# Substitutions in a nanobody against a bacterial nucleotidyl transferase domain

A methionine stood out at the site examined here, a hydrophobic side chain on a helix rich in charged and polar residues, with acidic loops nearby. The target was a bacterial polymerase nucleotidyl transferase domain-containing protein, and the binder was a nanobody (VHH).

Target sequence: MDIDFEMEIKSITAQIVQKYGPEKIILFGSAARGAVGPDSDADFLIIKSQTPYYGADRIRELSRLIDRDIPVDFLVYRPEEFEKRPQMGDPFLKAILKEGKVLYG

Starting binder sequence: DVQLVESGGGLVQAGGSLRLSCAASGFTLSDYSMYWGRQAPGKGREWVSGIYKDEGNTAYASSVKGRFTISRDNAKNTLYLQMNNLKPEDTALYYCARPVGSSGGGYKTFYWGQGTQVTVSS

The predicted pose of the binder on its target:
């Protein structure tokens, strides 16, 4: 991973922890695999218990708190959503659990 | 030309305080997120703190939170890092950094200063 990209990941992570207060943050996708380039984005899965019902509202709430200089994608799940979906065979969450890097929690 | 010049480093006893300065030229400091990073001998560069475009918006690495305070003086175009209760493990070369593109390029490379040495004796 490019050192400047890692610095931005740490900045974003610290902002999420300090302003949003999640239970867990997982980096996934190409950034977690170390496959980054000039157009790379960072994919974050955030686990937080007290969130709006609809996912789009969760993402909007979080996005307004975070200053960033790279493209980012946020996914915000409640703990029960995070725990239940892999048990139901969700291949997307299973991939995140295998390849993701826990940044917080 | 963008230029970042750090100063204020030195030798200090454990428990002491220092204030680092980062004089910016070639740009308006308040238009950008600004970071402090550090590098101990033989180790990788570590993010320490950030101050963001929104007024009063700051963040800290867990190892320094509660001891270090980032701030800026827009009239002097200068970034600061107040370091209190210094520990030997804070010994490092300290750098300020600005992202290269804020308005269009969004790319994550940084301009870095040359650094200022902080040495904390036990």
């Amino acid at each position: 991973m490019d050192i400047d990209f890692e610095m931005e990941i740490k900045s974003i992570t610290a902002q999420i922890v300090q302003k949003y207060g999640p239970e867990k943050i997982i980096l996934f996708g190409s950034a977690a695999r170390g496959a980054v380039g000039p157009d790379s984005d960072a994919d974050f899965l955030i686990i937080k218990s007290q969130t709006p019902y609809y996912g789009a509202d969760r993402i909007r709430e979080l996005s307004r708190l975070i200053d960033r200089d790279i493209p980012v994608d946020f996914l915000v799940y409640r703990p029960e959503e995070f725990e239940k979906r892999p048990q139901m065979g969700d291949p997307f969450l299973k991939a995140i659990l295998k390849e993701g890097k826990v940044l917080y929690g | 030309d963008v230029q970042l010049v750090e100063s204020g480093g030195g030798l200090v006893q454990a428990g002491g305080s220092l204030r680092l300065s980062c004089a910016a030229s070639g740009f308006t400091l308040s238009d950008y997120s600004m970071y402090w990073g550090r590098q101990a001998p033989g180790k990788g560069r570590e993010w320490v703190s950030g101050i963001y475009k929104d007024e009063g918006n700051t963040a800290y690495a867990s190892s320094v939170k509660g001891r270090f305070t980032i701030s800026r003086d827009n009239a002097k175009n200068t970034l600061y890092l107040q370091m209190n209760n210094l520990k030997p493990e804070d010994t490092a070369l300290y750098y300020c950094a600005r992202p290269v593109g804020s308005s269009g390029g969004g790319y994550k490379t940084f301009y870095w200063g040359q650094g200022t040495q902080v040495t904390v004796s036990s």

All structures and effects on binding were computed, and none was measured. Each design was compared with the reference, meaning the best design up to that point. Residues are numbered sequentially along each chain, without an antibody numbering scheme.

## 1. N57Y

This substitution replaced Asn57 in the binder's CDR2 with tyrosine. The starting design could not be placed reliably on the target, so the asparagine had no assignable partners. The new design underperformed the start in predicted binding. Its placement was also uncertain, leaving no contacts to explain the result, and the start remained the reference.

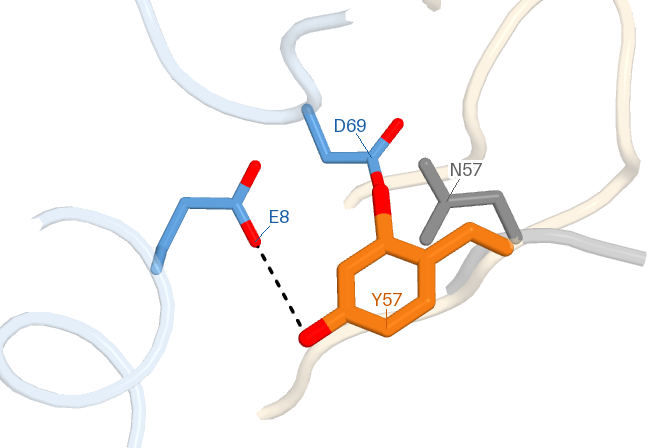
N57Y near target Glu8 and Asp69, with the old binder laid onto the new pose, the old side chain gray, the new one orange and target residues blue. Only one of the repeated predictions is pictured each time, with dashes for its possible hydrogen bonds; only those that persist from model to model count as bonds in the text.

## 2. F110L

Binder Phe110 in CDR3, likewise without assignable partners, became leucine. With F110L, the design ranked far above the reference in predicted binding. It adopted a defined pose in which Leu110 lay against target Asp4 and Met7 and hydrogen-bonded through its backbone to Asp4. A smaller aliphatic side chain may have fitted beside the methionine better than a rigid ring, letting the backbone approach the helix. F110L was carried forward.

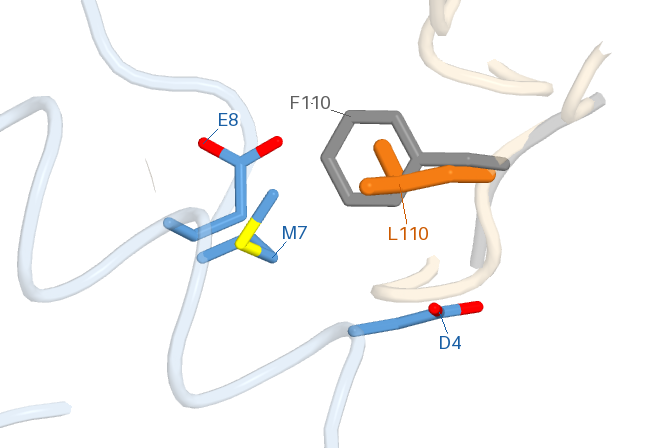
F110L with target Asp4, Met7 and Glu8.

## 3. K53Y

Lys53 in the binder's CDR2, whose backbone hydrogen-bonded to target Asp67, was changed to tyrosine. When this substitution was made, predicted binding fell sharply, and no reliable pose remained. A backbone bond does not require lysine, so the cause may have been indirect: the ring could have disturbed the loop, or the positive charge could have been useful near an acidic surface.

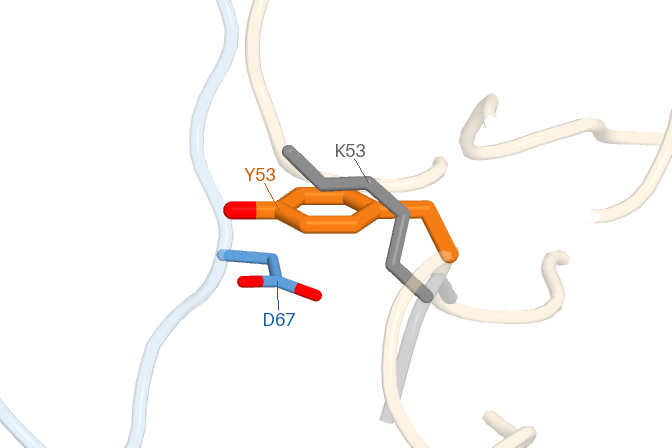
K53Y laid onto the earlier design's pose, beside target Asp67.

## 4. L110R

Arginine replaced binder Leu110, which rested on target Asp4 and Met7. L110R made modelled binding much weaker and left the binder's position unresolved. Although Asp4 offered an opposite charge, a long, charged side chain probably suited the surface around Met7 less well than compact, nonpolar leucine.

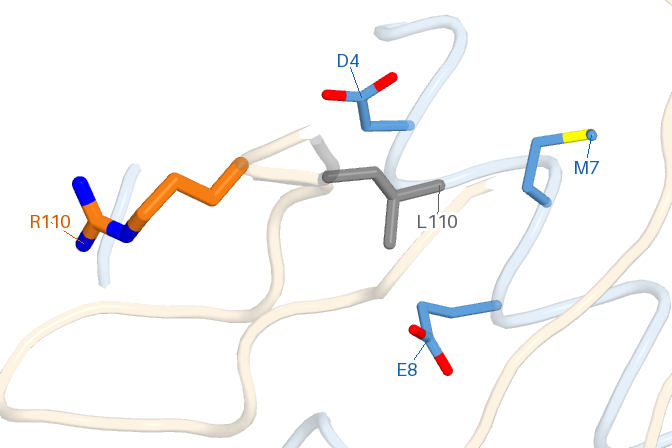
L110R laid onto the earlier design's pose, with target Asp4, Met7 and Glu8.

## 5. S33Y

Binder Ser33 in CDR1, which only grazed target Asp69, became tyrosine. The design was predicted to underperform the reference by a wide margin. No dependable pose emerged. The serine's light contact need not have meant spare room, and an aromatic ring may have crowded the Asp69 loop.

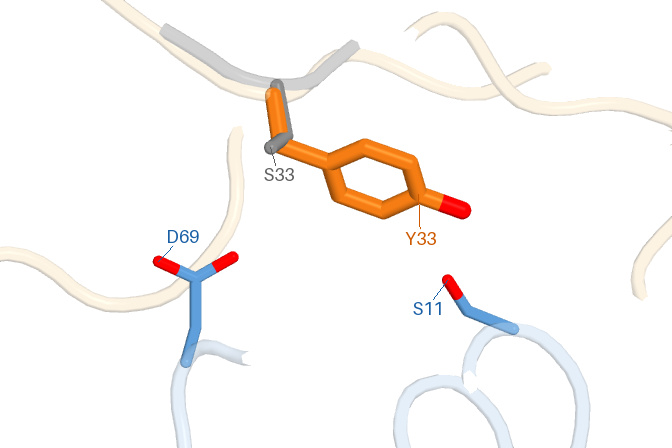
S33Y laid onto the earlier design's pose, with target Ser11 and Asp69.

## 6. G101Y

Gly101 in the binder's CDR3 had no persistent partner on the target and was replaced with tyrosine. With G101Y, expected binding ranked far below that of the reference, and the complex became poorly defined. Direct contacts did not account for this. Glycine may have allowed a loop shape that a bulky residue could not adopt.

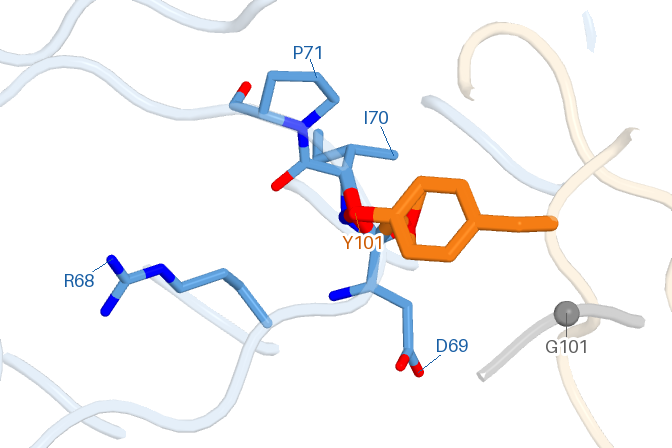
G101Y with target Arg68, Asp69, Ile70 and Pro71.

## 7. D54S

Serine replaced binder Asp54, a CDR2 residue in marginal contact with target Asp67. When this substitution was made, predicted binding went up. Ser54 hydrogen-bonded to Asp67 through both backbone and side chain, and binder Asn57 gained a hydrogen bond to target Gln15. Exchanging a carboxylate for a small hydroxyl probably relieved repulsion between the aspartates while supplying a donor. The design carrying F110L and D54S became the reference.

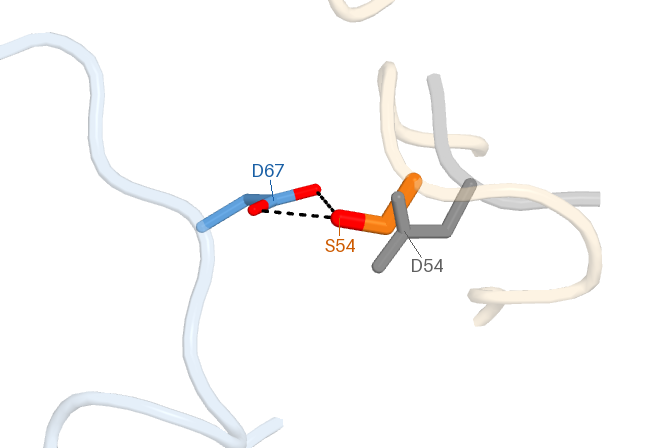
D54S with target Asp67.

## 8. A59S

Binder Ala59 in CDR2, which sat against Ala14 and Gln15 of the target helix, became serine. A59S made computed binding much weaker. Ser59 kept the contact with Ala14 but not Gln15, and the backbone of neighbouring binder Thr58 lost its hydrogen bond to target Lys19. The fit here seemed close enough that even an added hydroxyl, which is costly to bury without a partner, disturbed it.

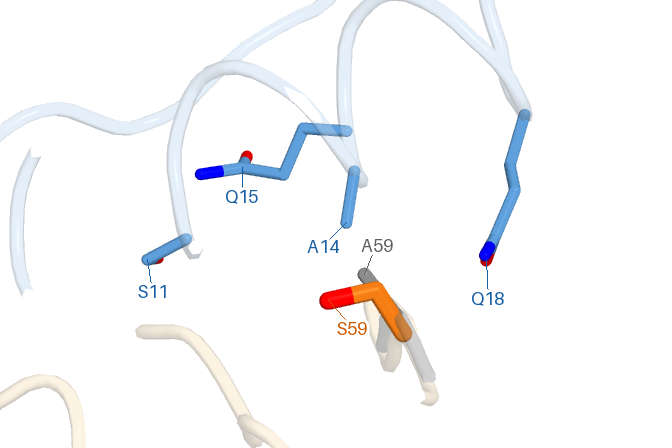
A59S with target Ser11, Ala14, Gln15 and Gln18.

## 9. P99K

Pro99 in the binder's CDR3 lay against target Asp69 and was changed to lysine. The design underperformed the reference in predicted binding. Lys99 kept that contact and formed salt bridges with target Glu8, Asp67 and Asp69. Binder Ser33 switched its hydrogen bond from target Asp69 to Asp67, binder Asn57 bonded to target Lys19, and binder Tyr107 reached target Ile70.

However, binder Tyr35 no longer packed against target Glu8, and binder Lys53 lost its backbone bond to Asp67. The new charge pairs apparently did not repay this rearrangement, or perhaps the loss of proline's rigidity.

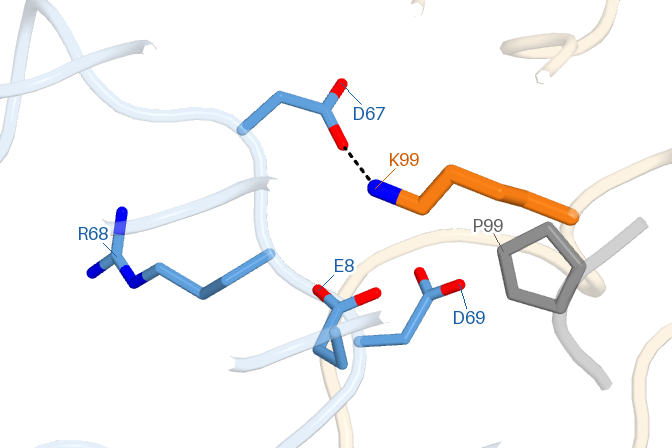
P99K with target Glu8, Asp67, Arg68 and Asp69.

## 10. Y35R

Arginine replaced binder Tyr35 in CDR1, which hydrogen-bonded to target Glu8 and lay across Glu8 and Ser11. With Y35R, the design ranked far below the reference in modelled binding. Arg35 formed salt bridges with target Glu8 and Asp69 but did not reproduce the ring's packing. In CDR2, Asn57 came to rest against target Lys19, while Ser54 lost its bonds to target Asp67 and Thr58 its backbone bond to Lys19. Charge pairing seemed a poor exchange for a ring that helped seat the binder.

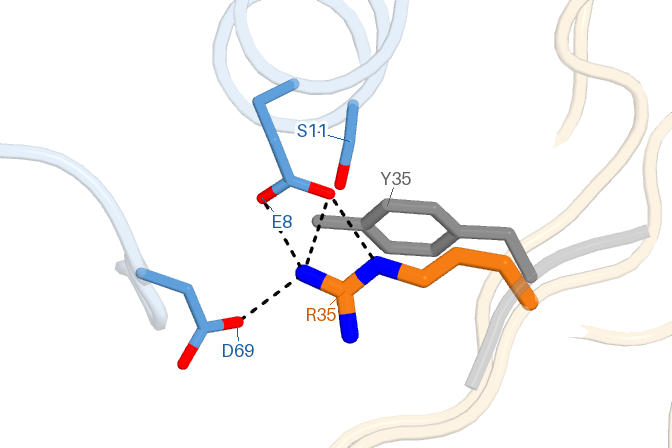
Y35R with target Glu8, Ser11 and Asp69.

## 11. Y52W

Binder Tyr52 in CDR2 hydrogen-bonded to target Ser11 and packed against Gln15 and Asp67. When it was changed to tryptophan, expected binding dropped steeply. Trp52 retained the packing but not the bond to Ser11. Binder Asn57 gained a hydrogen bond to target Lys19, but binder Thr58 lost its own, and binder Ala59 parted from target Gln15. The larger ring, which lacks a hydroxyl, probably displaced this stretch of CDR2.

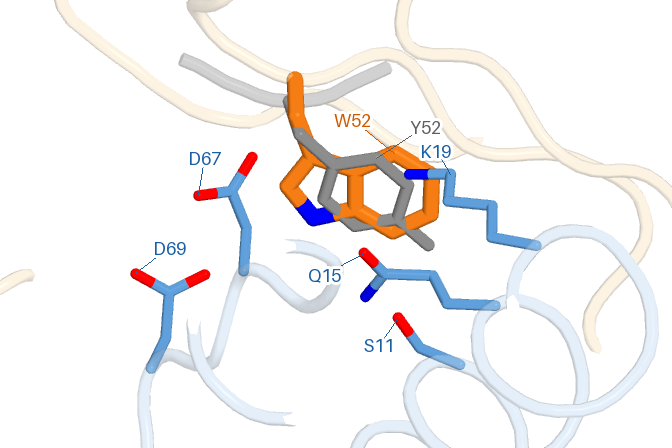
Y52W with target Ser11, Gln15, Lys19, Asp67 and Asp69.

## 12. Y52D

Aspartate took the place of binder Tyr52, between target Ser11, Gln15 and Asp67. Y52D made predicted binding much weaker, and the binder could not be positioned with confidence. A short carboxylate would be expected to forfeit the ring's packing and to repel Asp67.

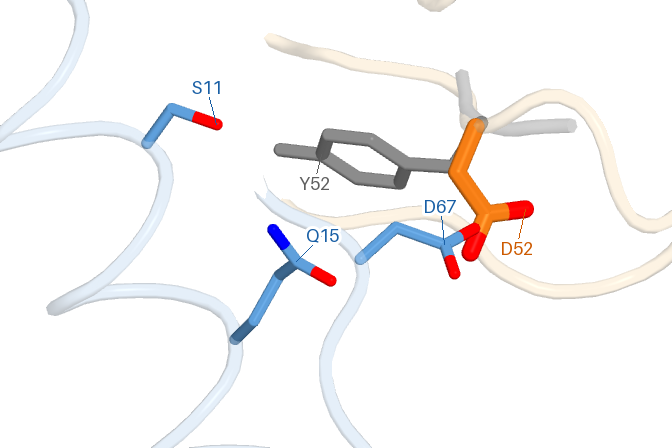
Y52D laid onto the earlier design's pose, with target Ser11, Gln15 and Asp67.

## 13. G106S

Binder Gly106 in CDR3, which brushed target Pro38 and Asp39, became serine. The design roughly matched the reference in predicted binding. Ser106 touched the same residues just as lightly, suggesting that this peripheral position had room for a small side chain but little to offer it. The substitution was not retained.

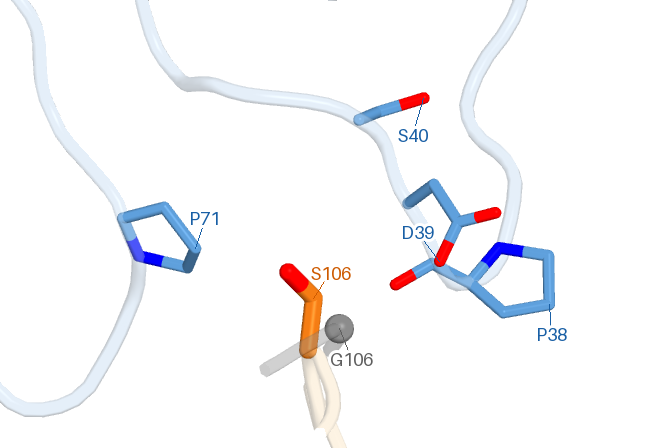
G106S with target Pro38, Asp39, Ser40 and Pro71.

## 14. T109G

Glycine replaced binder Thr109, a CDR3 residue in slight contact with target Asp4. With T109G, the design ranked above the reference in computed binding. Gly109 still only skimmed Asp4, but binder Tyr107 now packed against target Ile70, and binder Asn57 hydrogen-bonded to target Lys19. The benefit was probably indirect, with a more flexible backbone letting CDR3 settle. T109G joined F110L and D54S in the reference.

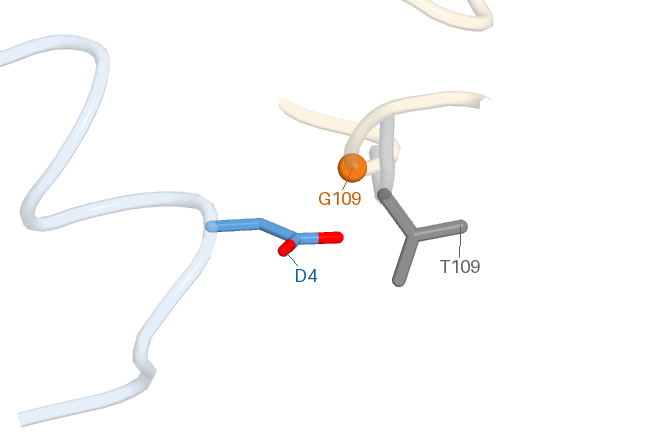
T109G with target Asp4.

## 15. Y52D with Gly109 present

In the updated reference, binder Tyr52 still bonded to target Ser11 and lay against Gln15 and Asp67. When aspartate was substituted in this background, predicted binding fell sharply, again without a reliable pose. The change in CDR3 evidently could not offset losing the ring and placing an acid near Asp67.

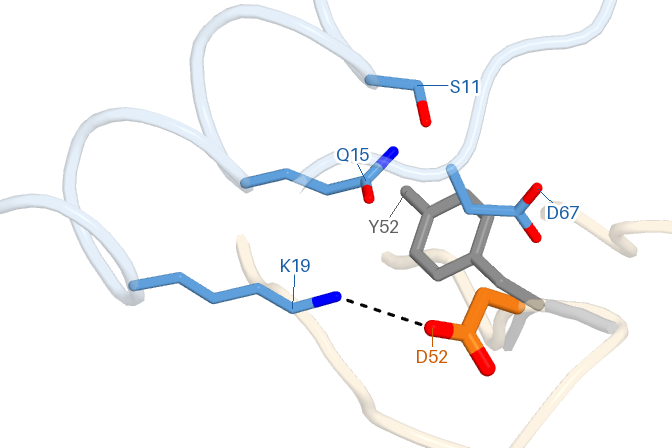
Y52D with target Ser11, Gln15, Lys19 and Asp67.

## 16. Y52H

Histidine, a smaller aromatic residue, replaced binder Tyr52 at its contacts with target Ser11, Gln15 and Asp67. Y52H made modelled binding much weaker. Yet His52 preserved the packing and hydrogen-bonded to both Ser11 and Gln15, so the contacts did not explain the loss. Its shorter, more polar ring may have filled the space less well.

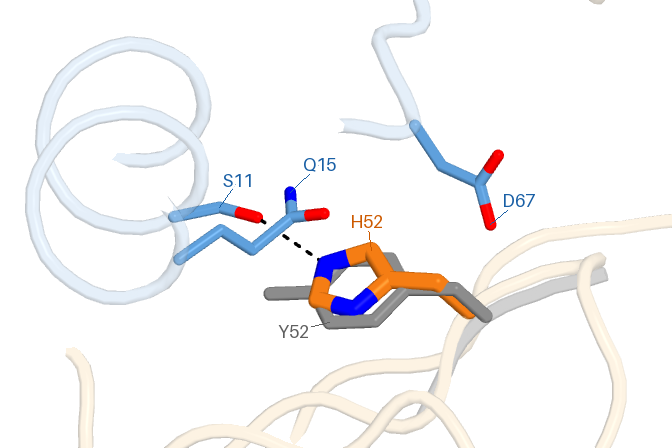
Y52H with target Ser11, Gln15 and Asp67.

## 17. Y52N

Binder Tyr52, which bridged target Ser11, Gln15 and Asp67, was changed to asparagine. The design was predicted to underperform the reference greatly. Asn52 touched only Asp67, and binder Asn57 lost its hydrogen bonds to target Gln15, Lys19 and Asp67. Because asparagine is neutral, charge alone could not explain the losses at position 52. Tyrosine's particular size and reach seemed to support the surrounding network.

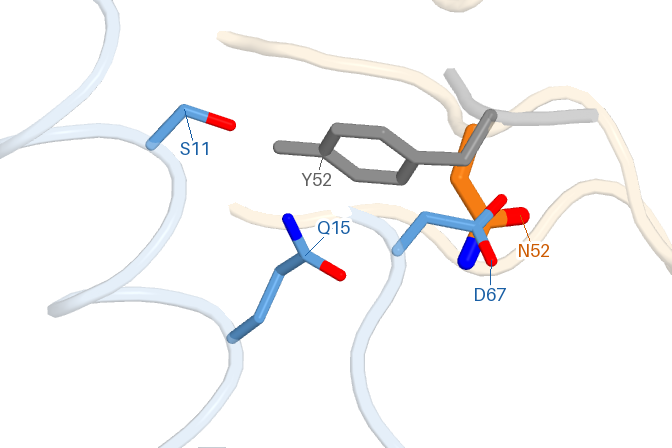
Y52N with target Ser11, Gln15 and Asp67.

## 18. Y35A

Alanine replaced binder Tyr35, which in this reference hydrogen-bonded to target Glu8 and Asp69 and rested on Glu8 and Ser11. With Y35A, the design ranked far below the reference in expected binding and had no well-defined pose. A methyl group could supply neither the reach nor the hydrogen bonds. Together with Y35R, this suggested that the site suited a ring tipped with a hydroxyl.

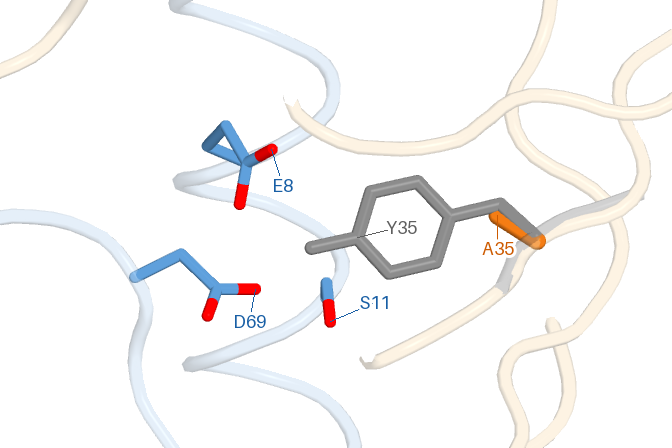
Y35A with target Glu8, Ser11 and Asp69.

## The final design and what the target favored

Design 14, carrying D54S, T109G and F110L, was the best overall. Its predicted binding far exceeded that of the start, and its interface was modelled with confidence.

Final binder sequence: DVQLVESGGGLVQAGGSLRLSCAASGFTLSDYSMYWGRQAPGKGREWVSGIYKSEGNTAYASSVKGRFTISRDNAKNTLYLQMNNLKPEDTALYYCARPVGSSGGGYKGLYWGQGTQVTVSS

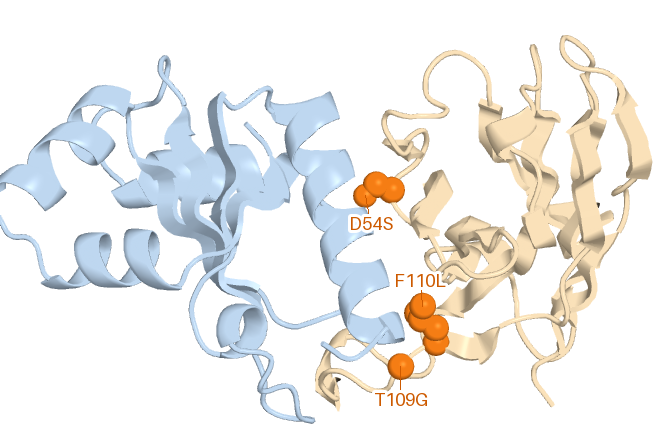
The whole final complex, with the target pale blue, the binder pale orange and the side chains that differ from the start as orange spheres.

The predictions favored a binder that covered target Met7 with hydrophobic side chains. Leucine served better than phenylalanine or arginine at binder position 110, and framework Arg45, Trp47 and Trp112 also lay against the methionine. Trp47 extended along target Lys10, Ser11 and Ala14, while binder Tyr107 contacted target Asp2, Asp4, Phe5, Val36 and Ile70. Tyr107 and the framework residues were not varied, so their importance was inferred from the model alone.

Around target Glu8, Ser11, Gln15, Asp67 and Asp69, the predictions favored neutral hydrogen-bonding residues on the binder: tyrosine at 35 and 52, serine at 33 and 54, and asparagine at 57. They also favored a small, nonpolar Ala59 against the helix, retention of Lys53 and Pro99, and glycine at 101 and 109, the glycines probably for loop shape.

The predictions argued against acidic side chains facing target Asp67, tyrosine at binder positions 33, 53, 57 or 101, and every tested replacement of binder Tyr35 or Tyr52. Despite the site's acidity, positive charges introduced at binder positions 35, 99 and 110 all lowered predicted binding, even where salt bridges formed, suggesting that close fit counted for more than added charge.